The surface our nanobody covers belongs to a DNA mismatch repair protein from Cryobacterium, possibly a single domain of it. An extended stretch near the N-terminus runs beside an exposed tryptophan and a short helix, forming a hydrophobic patch bordered by arginines and glutamates. All the structures and binding changes we will see come from computer prediction, not from experiments.

The target: MTTLIAPIARIRGREFIPVRERLWRVVDPLGAVIGYLECHAGIDGERYSARRIVFAMRTRDLGVFCRIEDAIDCFR

The starting nanobody: EVQLVESGGGLVQAGGSLRLSCVASGIKGGLLFAAWYRQPPGNERDWVATIFGGSTNYADSVKGRFTVSRDNAKNTLYLQMNSLEPEDTATYYCWDFLNYIWGQGTLVTVSS

Predicted starting complex, target first:
Amino acid sequence: MTTLIAPIARIRGREFIPVRERLWRVVDPLGAVIGYLECHAGIDGERYSARRIVFAMRTRDLGVFCRIEDAIDCFR
Amino acid sequence: EVQLVESGGGLVQAGGSLRLSCVASGIKGGLLFAAWYRQPPGNERDWVATIFGGSTNYADSVKGRFTVSRDNAKNTLYLQMNSLEPEDTATYYCWDFLNYIWGQGTLVTVSS
Repeated sequence: MTTLIAPIARIRGREFIPVRERLWRVVDPLGAVIGYLECHAGIDGERYSARRIVFAMRTRDLGVFCRIEDAIDCFR
Repeated sequence: EVQLVESGGGLVQAGGSLRLSCVASGIKGGLLFAAWYRQPPGNERDWVATIFGGSTNYADSVKGRFTVSRDNAKNTLYLQMNSLEPEDTATYYCWDFLNYIWGQGTLVTVSS
């Protein structure tokens, strides 16, 4: 029943691995976790946030965007 | 309740074309981050194409032949499949990355 597992999105050399509904762990081509993408419901519609891992397992917010492609582009 | 329903599959000769549809219901903004997958008989589900906002990405085996698009007003994802080959025979599924849901699939058979 492996076909019921949530699939990985592969975009521009990054893998967006589903952690839960509306949350993805972002992995580089070498397999290192580089950040997180999250979708938030808001009163004005969907918002997309990107966070990058810096060091010591800390993250840095890269922004909150109205368009998902802008949030994804933070991980180029 | 969110539901994805694929349609448009069928039997087609090699070199032919089909357009698949995936209709999302029960949620606004479905299919903004979504993909097509296919499962050939006796094999695992393989990635075909992804749409994310206004951007798209394709598996090498279908690039140039298949086009994914979305109609926001109809909450529908399309897969236009041209220059079909027997190796494209599979059940095609849509997946919504935002809502974590698979469709039921639509069968495409390409005869030689």

Both chains are numbered sequentially, without an antibody numbering scheme. Mutations are always in the binder, and each variant is compared with the baseline, the best design so far.

At the start, binder Phe33 in CDR1 lies against target Ala9, Ile11, Trp24 and Ile68. CDR2 meets the helix at target Glu69 and Ile72, while CDR3 and framework aromatics surround target Pro7.

## Two positions in CDR3

With L98G+Y100F, predicted binding is much weaker. Binder Leu98 normally rests on target Trp24 and Cys39, while Tyr100 covers target Ala6, Pro18, Arg20 and Glu21 and hydrogen-bonds to the backbone of Val19 and Arg20. Losing both a hydrophobic side chain and a hydroxyl could explain this, though the variant cannot be placed reliably on the target.

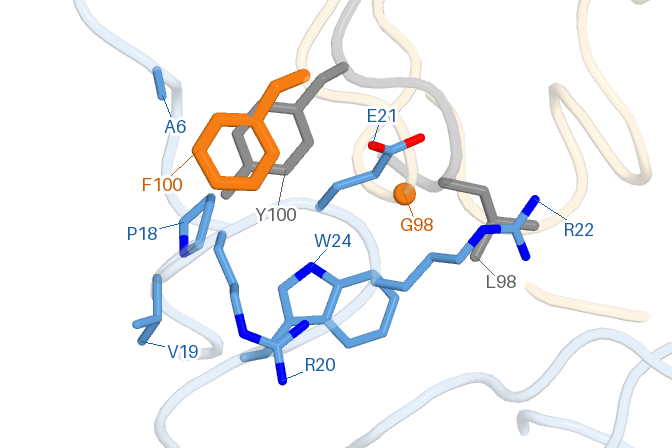
L98G+Y100F near target Arg20, Glu21 and Trp24, with old side chains in gray, new ones in orange and target residues in blue. Dashes in these pictures mark polar contacts in a single prediction; some don't hold up in repeat predictions, and the text doesn't count them.

## Hydrophobic swaps in CDR1 and CDR3

I27M+L98F is predicted to bind worse. Binder Ile27 has no consistent contact with the target, so suspicion falls on position 98, where a rigid ring may fit poorly against target Trp24 and Cys39. Without a dependable model of the complex, that remains a guess.

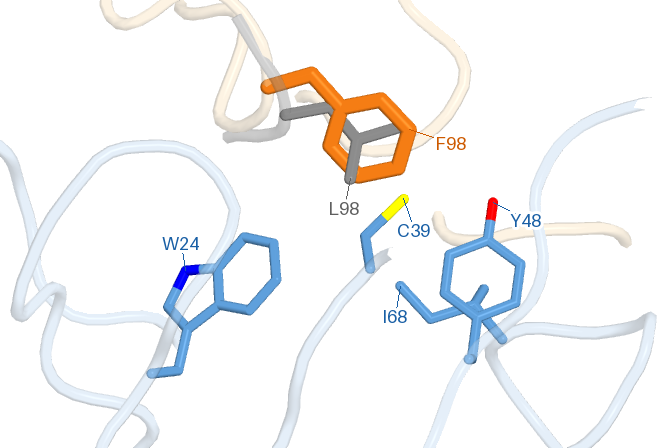
L98F beside target Trp24, Cys39, Tyr48 and Ile68.

## Leucine in CDR2

S55L leaves predicted binding essentially unchanged. Binder Ser55 only grazes target Arg12 and Glu69, whereas leucine lies against both and reaches Ile11. Meanwhile, binder Phe33 and Phe52 trade some of their contacts for others, perhaps offsetting the gain. We keep the starting design.

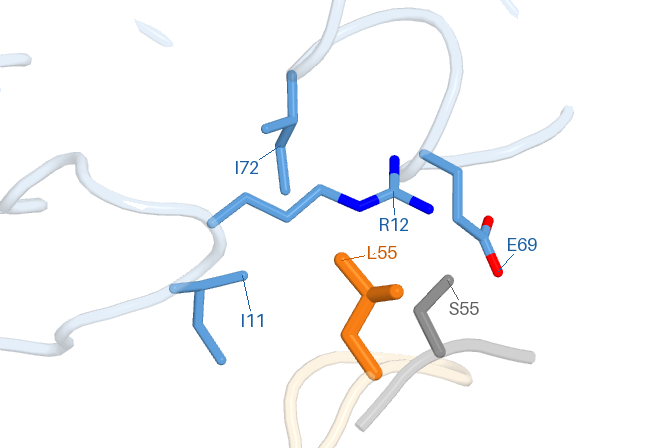
S55L with target Ile11, Arg12, Glu69 and Ile72.

## Adding a hydroxyl, removing a ring

F33Y+Y100S ranks far worse, and its position on the target is uncertain. Tyrosine brings a polar group to the hydrophobic pocket around binder Phe33, while serine is too short to span target Ala6 to Glu21 as binder Tyr100 does. Either could be responsible.

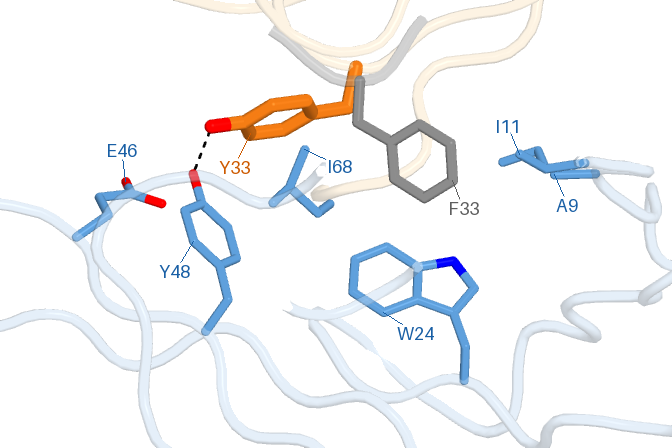
F33Y among target Ala9, Ile11, Trp24 and Ile68.

## Size changes in CDR1 and CDR2

F33L+G53A is expected to reduce affinity. Leucine keeps binder position 33 hydrophobic but offers target Trp24 and Ile68 less surface. Alanine adds a methyl where binder Gly53 skims target Ile68 and Glu69. A looser pocket or a crowded loop is plausible, but no trustworthy arrangement emerges to distinguish them.

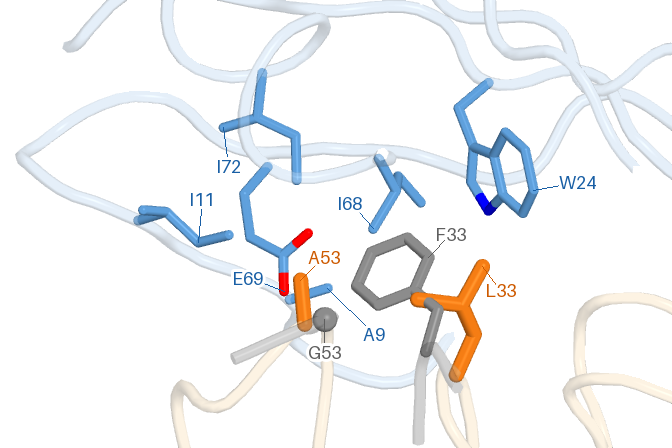
F33L+G53A near target Trp24, Ile68 and Glu69.

## Three polar side chains

G54E+W95S+L98D is predicted to bind far worse, with no clear binding mode. Binder position 54, whose backbone hydrogen-bonds to target Glu69, now carries a like charge. The other mutations strip hydrophobic cover from target Ala6, Pro7, Trp24 and Cys39, so all three are plausible liabilities.

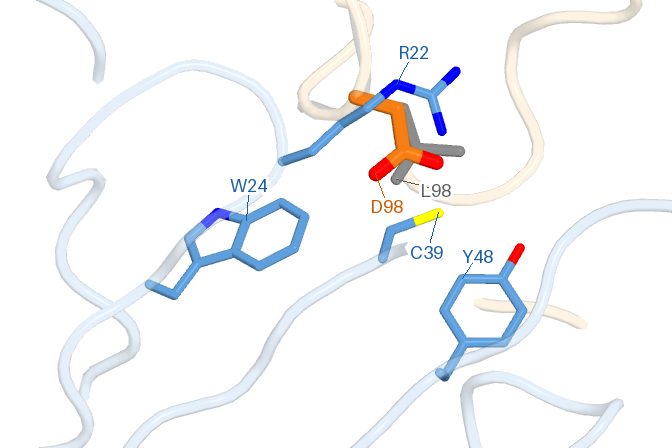
L98D laid onto the baseline's pose, with target Arg22, Trp24, Cys39 and Tyr48.

## An amide at position 55

S55N ranks about level with the baseline. Like serine, the binder's asparagine merely brushes target Arg12 and Glu69. A slightly longer polar group apparently finds nothing new to hold, and the baseline stays.

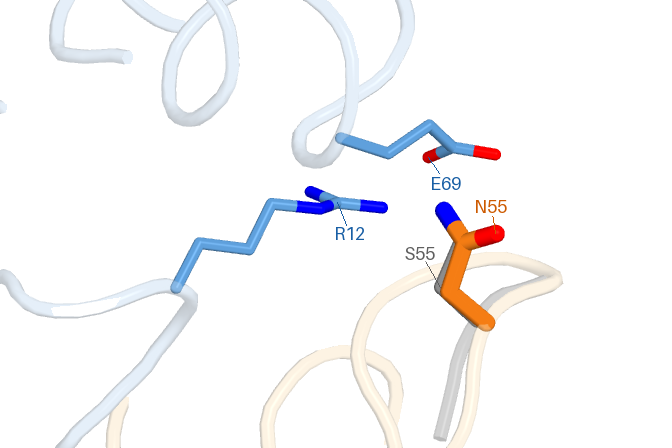
S55N next to target Arg12 and Glu69.

## Three neighbors in CDR2

For F52T+G53D+G54D, predicted binding is far weaker. Binder Phe52 had spanned target Ile11, Arg12, Glu69 and Ile72. That ring goes, and two carboxylates replace flexible glycines close to target Glu69. Repulsion is a reasonable suspect, although the modelled placement is too uncertain to show it.

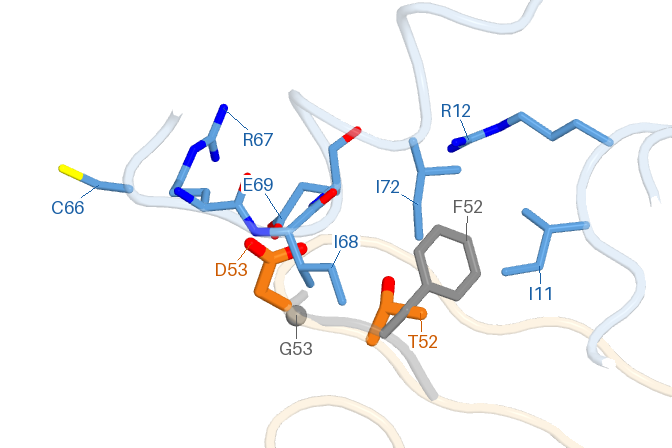
F52T+G53D laid onto the baseline's pose, near target Ile11, Ile68, Glu69 and Ile72.

## Small changes in two loops

G54S+N57D+L98I is expected to enhance affinity. Binder Ser54 keeps the backbone hydrogen bond to target Glu69 and adds one through its side chain. Binder Asp57 bonds to the backbone of target Arg12, where asparagine used Arg10, and binder Thr50 and Trp47 now engage target Arg10. Binder Ile98 holds target Cys39, though it and Phe97 lose Trp24.

The richer hydrogen bonding may explain the gain, but no mutation can take the credit alone. All three enter the baseline.

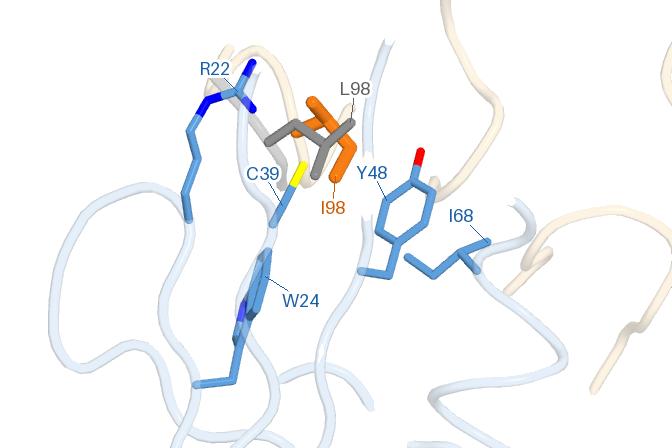
L98I with target Arg22, Trp24, Cys39 and Tyr48.

## A charge and two aromatic positions

G53D+F97L+Y100W ranks much worse, and the binder shifts on the target. Binder Asp53 sits close to target Glu69, like charge against like. Binder Leu97 keeps target Pro7 but loses Ile8 and Ala9, while binder Trp100 trades target Ala6 for Arg20. Repulsion and a weaker hold on the N-terminal stretch probably combine.

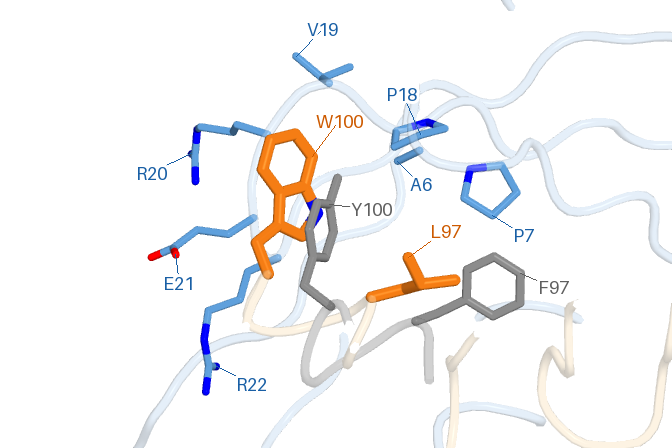
F97L+Y100W near target Ala6, Pro7, Arg20 and Glu21.

## The edge of CDR1

L32V is predicted to bind better. Leucine and valine at this binder position both make only glancing contact with target Tyr48 and Ile68, so the contacts do not explain the gain. This time the mutation is isolated, and we carry Val32 forward.

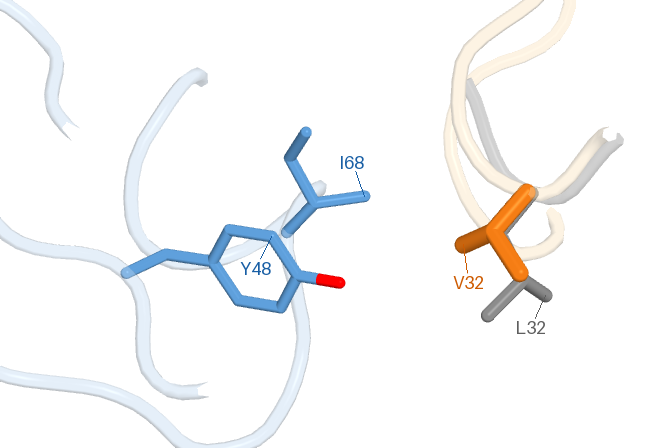
L32V beside target Tyr48 and Ile68.

## Polar groups in all three loops

Predicted binding is much weaker for F33Y+S54D+F97T, which has no reliable placement. A hydroxyl again enters the pocket around binder position 33, and aspartate replaces the serine bonded to target Glu69. Threonine also removes the binder ring covering target Pro7, Ile8 and Ala9. We cannot divide the loss among them.

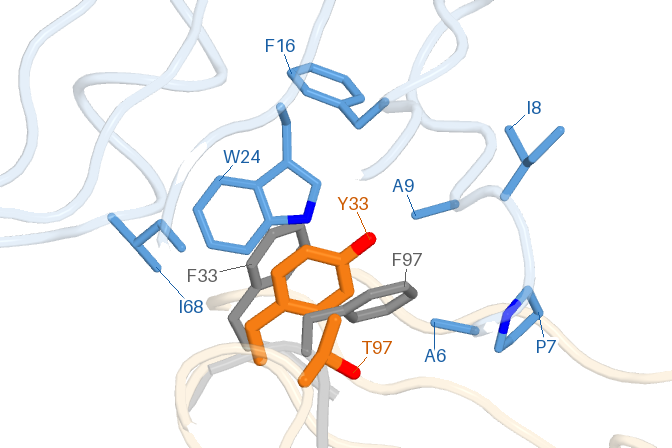
F33Y+F97T among target Pro7, Ile8, Ala9, Trp24 and Ile68.

## Positions 55 and 97

S55L+F97Y is expected to reduce affinity sharply. Binder Leu55 settles against target Arg12 and Glu69, and binder Tyr97 keeps the phenylalanine's contacts while adding target Trp24. Yet binder Tyr37 loses its hydrogen bond to the backbone of target Ile8, and binder Trp47 leaves target Arg10. Since S55L alone was neutral on the earlier baseline, the new hydroxyl is the likelier cause.

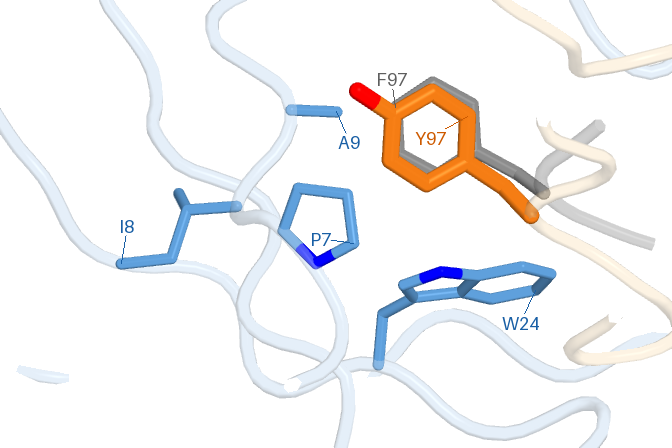
F97Y with target Pro7, Ile8, Ala9 and Trp24.

## Moving bulk within CDR2

F52G+S55L ranks better. Without its ring, binder position 52 has only faint contact with the target, but Leu55 now covers target Ile11, Arg12, Glu69 and Ile72, the very residues Phe52 held. Binder Asp57 gains target Ile11 as Phe33 gives it up, and binder Ile98 reaches target Trp24.

Leucine brought no benefit alongside Phe52, so glycine may be making room for it, although we never see F52G alone. The pair joins the baseline.

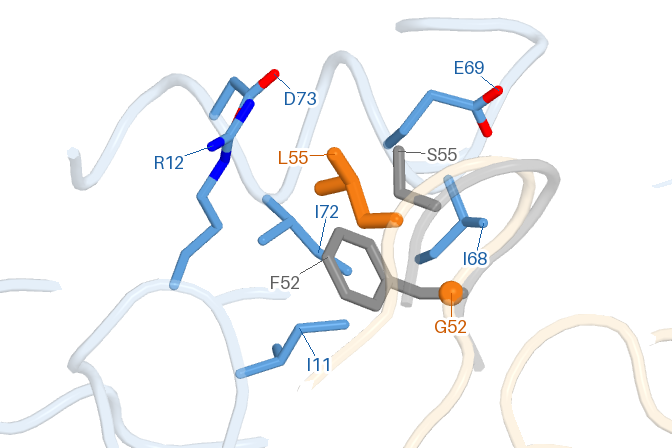
F52G+S55L against target Ile11, Arg12, Glu69 and Ile72.

## Longer side chains in two loops

G53K+D57Y+N99Q is predicted to bind much worse, leaving the complex poorly defined. Tyrosine replaces binder Asp57, which touches target Ile11 and bonds to the Arg12 backbone. Lysine might complement target Glu69, but binder position 53 may lack room for it. Binder Asn99 only skirts target Arg22, making it a less obvious suspect.

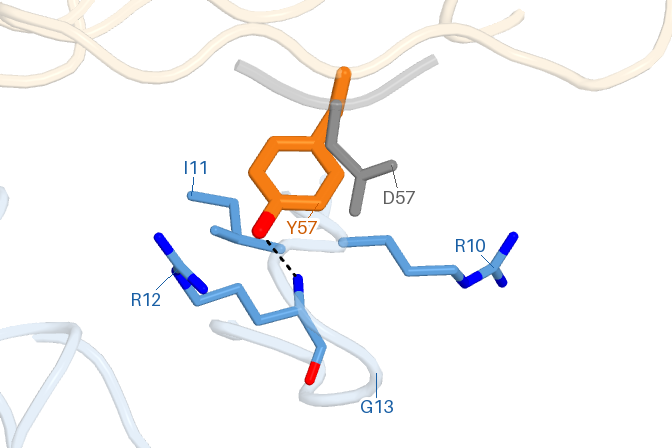
D57Y beside target Arg10, Ile11, Arg12 and Gly13.

## Two charges and a ring

With F33E+S54R+T56Y, predicted binding is far weaker and the placement doubtful. Glutamate puts a charge where binder Phe33 meets target Ala9, Trp24 and Ile68, which is likely costly. Arginine removes the binder serine that bonds to target Glu69, and tyrosine adds bulk near target Ile11. Any attraction between arginine and Glu69 does not rescue the combination.

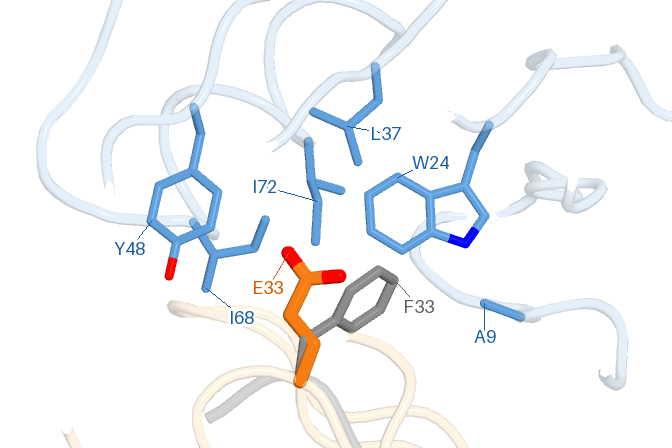
F33E laid onto the baseline's pose, among target Ala9, Trp24, Leu37 and Ile68.

## Glycine and proline in CDR3

G30N+F97G+Y100P ranks far below the baseline. Binder position 30 has no lasting target contact before or after. Binder Gly97 gains a backbone hydrogen bond to target Trp24 but uncovers Pro7, Ile8 and Ala9. Binder Pro100 only brushes target Ala6 and Glu21 and loses the bond to the Arg20 backbone. New CDR1 contacts apparently cannot make up for the missing rings.

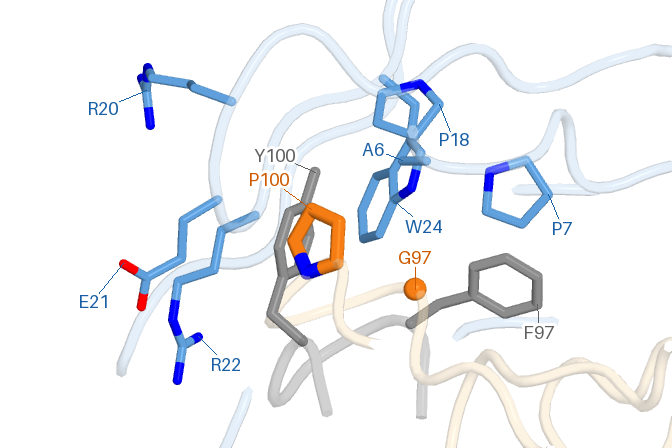
F97G+Y100P near target Pro7, Arg20, Glu21 and Trp24.

## Larger residues at 33 and 50

F33W+T50R+Y100M is expected to reduce affinity. Binder Trp33 reaches further than phenylalanine, adding target Ile11, Phe16, Leu37 and Ile72, and binder Arg50 preserves threonine's contacts with target Arg10 and Ile11. However, binder Met100 lacks the hydrogen bond to target Arg20, and binder Tyr37 loses its bond to target Ile8. Those backbone bonds may be worth more than the extra hydrophobic contact.

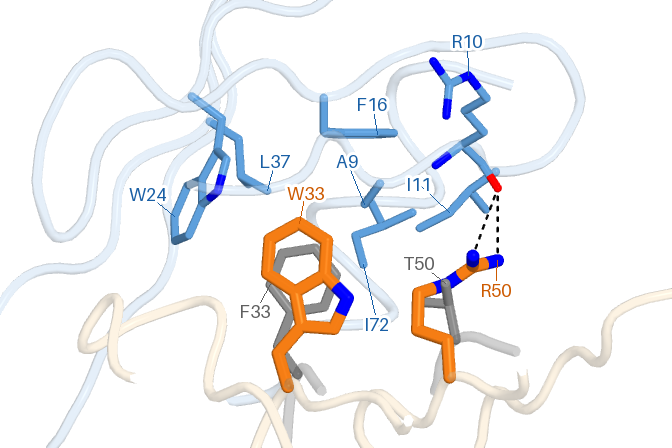
F33W+T50R with target Arg10, Ile11, Phe16, Trp24 and Leu37.

## Positions 52 and 98

G52D+I98L is predicted to bind far worse, with no convincing placement. Leucine was already tolerated at binder position 98 in the starting design, facing the same target Trp24 and Cys39. Aspartate is therefore the likelier problem, since it brings a charge close to target Glu69 and the hydrophobic Ile11, Ile68 and Ile72.

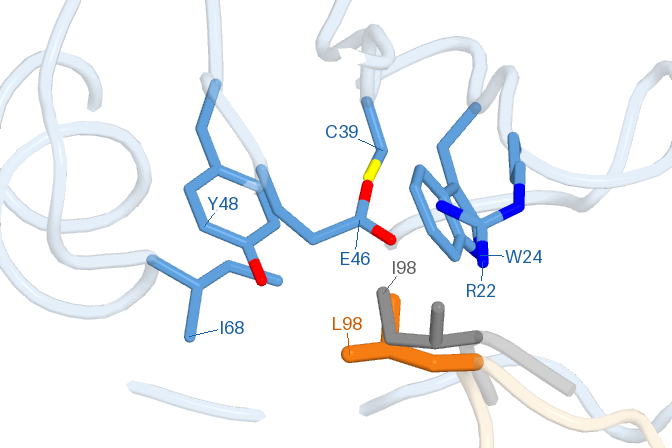
I98L near target Arg22, Trp24, Cys39 and Tyr48.

## What this surface asks of a binder

The best design carries L32V+F52G+G54S+S55L+N57D+L98I. It ranks far better than the start, and its interface is predicted with confidence.

Its sequence: EVQLVESGGGLVQAGGSLRLSCVASGIKGGLVFAAWYRQPPGNERDWVATIGGSLTDYADSVKGRFTVSRDNAKNTLYLQMNSLEPEDTATYYCWDFINYIWGQGTLVTVSS

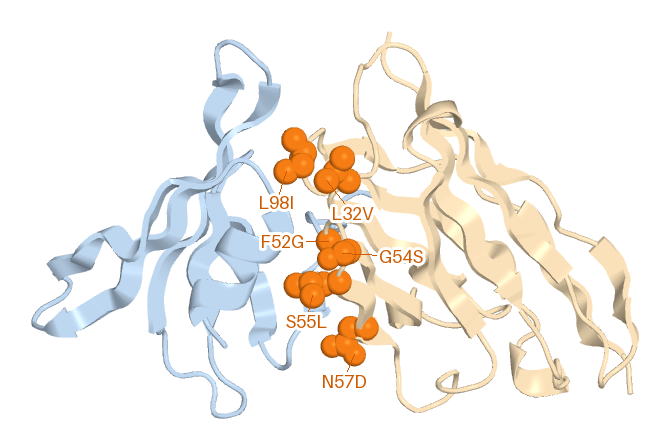
The final complex, with the target in pale blue, the binder in pale orange and the side chains that differ from the start as orange spheres.

The predictions favor an aromatic core: binder Phe33 against target Ala9, Trp24 and Ile68, and binder Phe97, Trp95, Tyr37 and Trp102 around target Pro7. Binder Tyr100 extends this toward target Ala6 and Glu21, and an aliphatic side chain, Ile98, suits target Trp24 and Cys39. Every variant replacing Phe33, Phe97 or Tyr100 ranks worse, though always with other mutations present.

They also favor hydrogen bonds to the target's exposed backbone, from binder Tyr37 to Ile8, Thr50 to Arg10, Asp57 to Arg12 and Tyr100 to Arg20. At the helix, the preferred binder has glycines at 52 and 53, a small hydrogen-bonding Ser54 facing target Glu69, and Leu55 covering target Ile11 and Ile72. Valine is preferred to leucine at binder position 32, for reasons the contacts leave open.

The changes to avoid, by these predictions, are acidic side chains at binder positions 52 to 54, polar groups at 33 and 97, and loss of the CDR3 rings. Extra contacts alone are no guarantee of stronger predicted binding, especially when backbone hydrogen bonds are given up for them.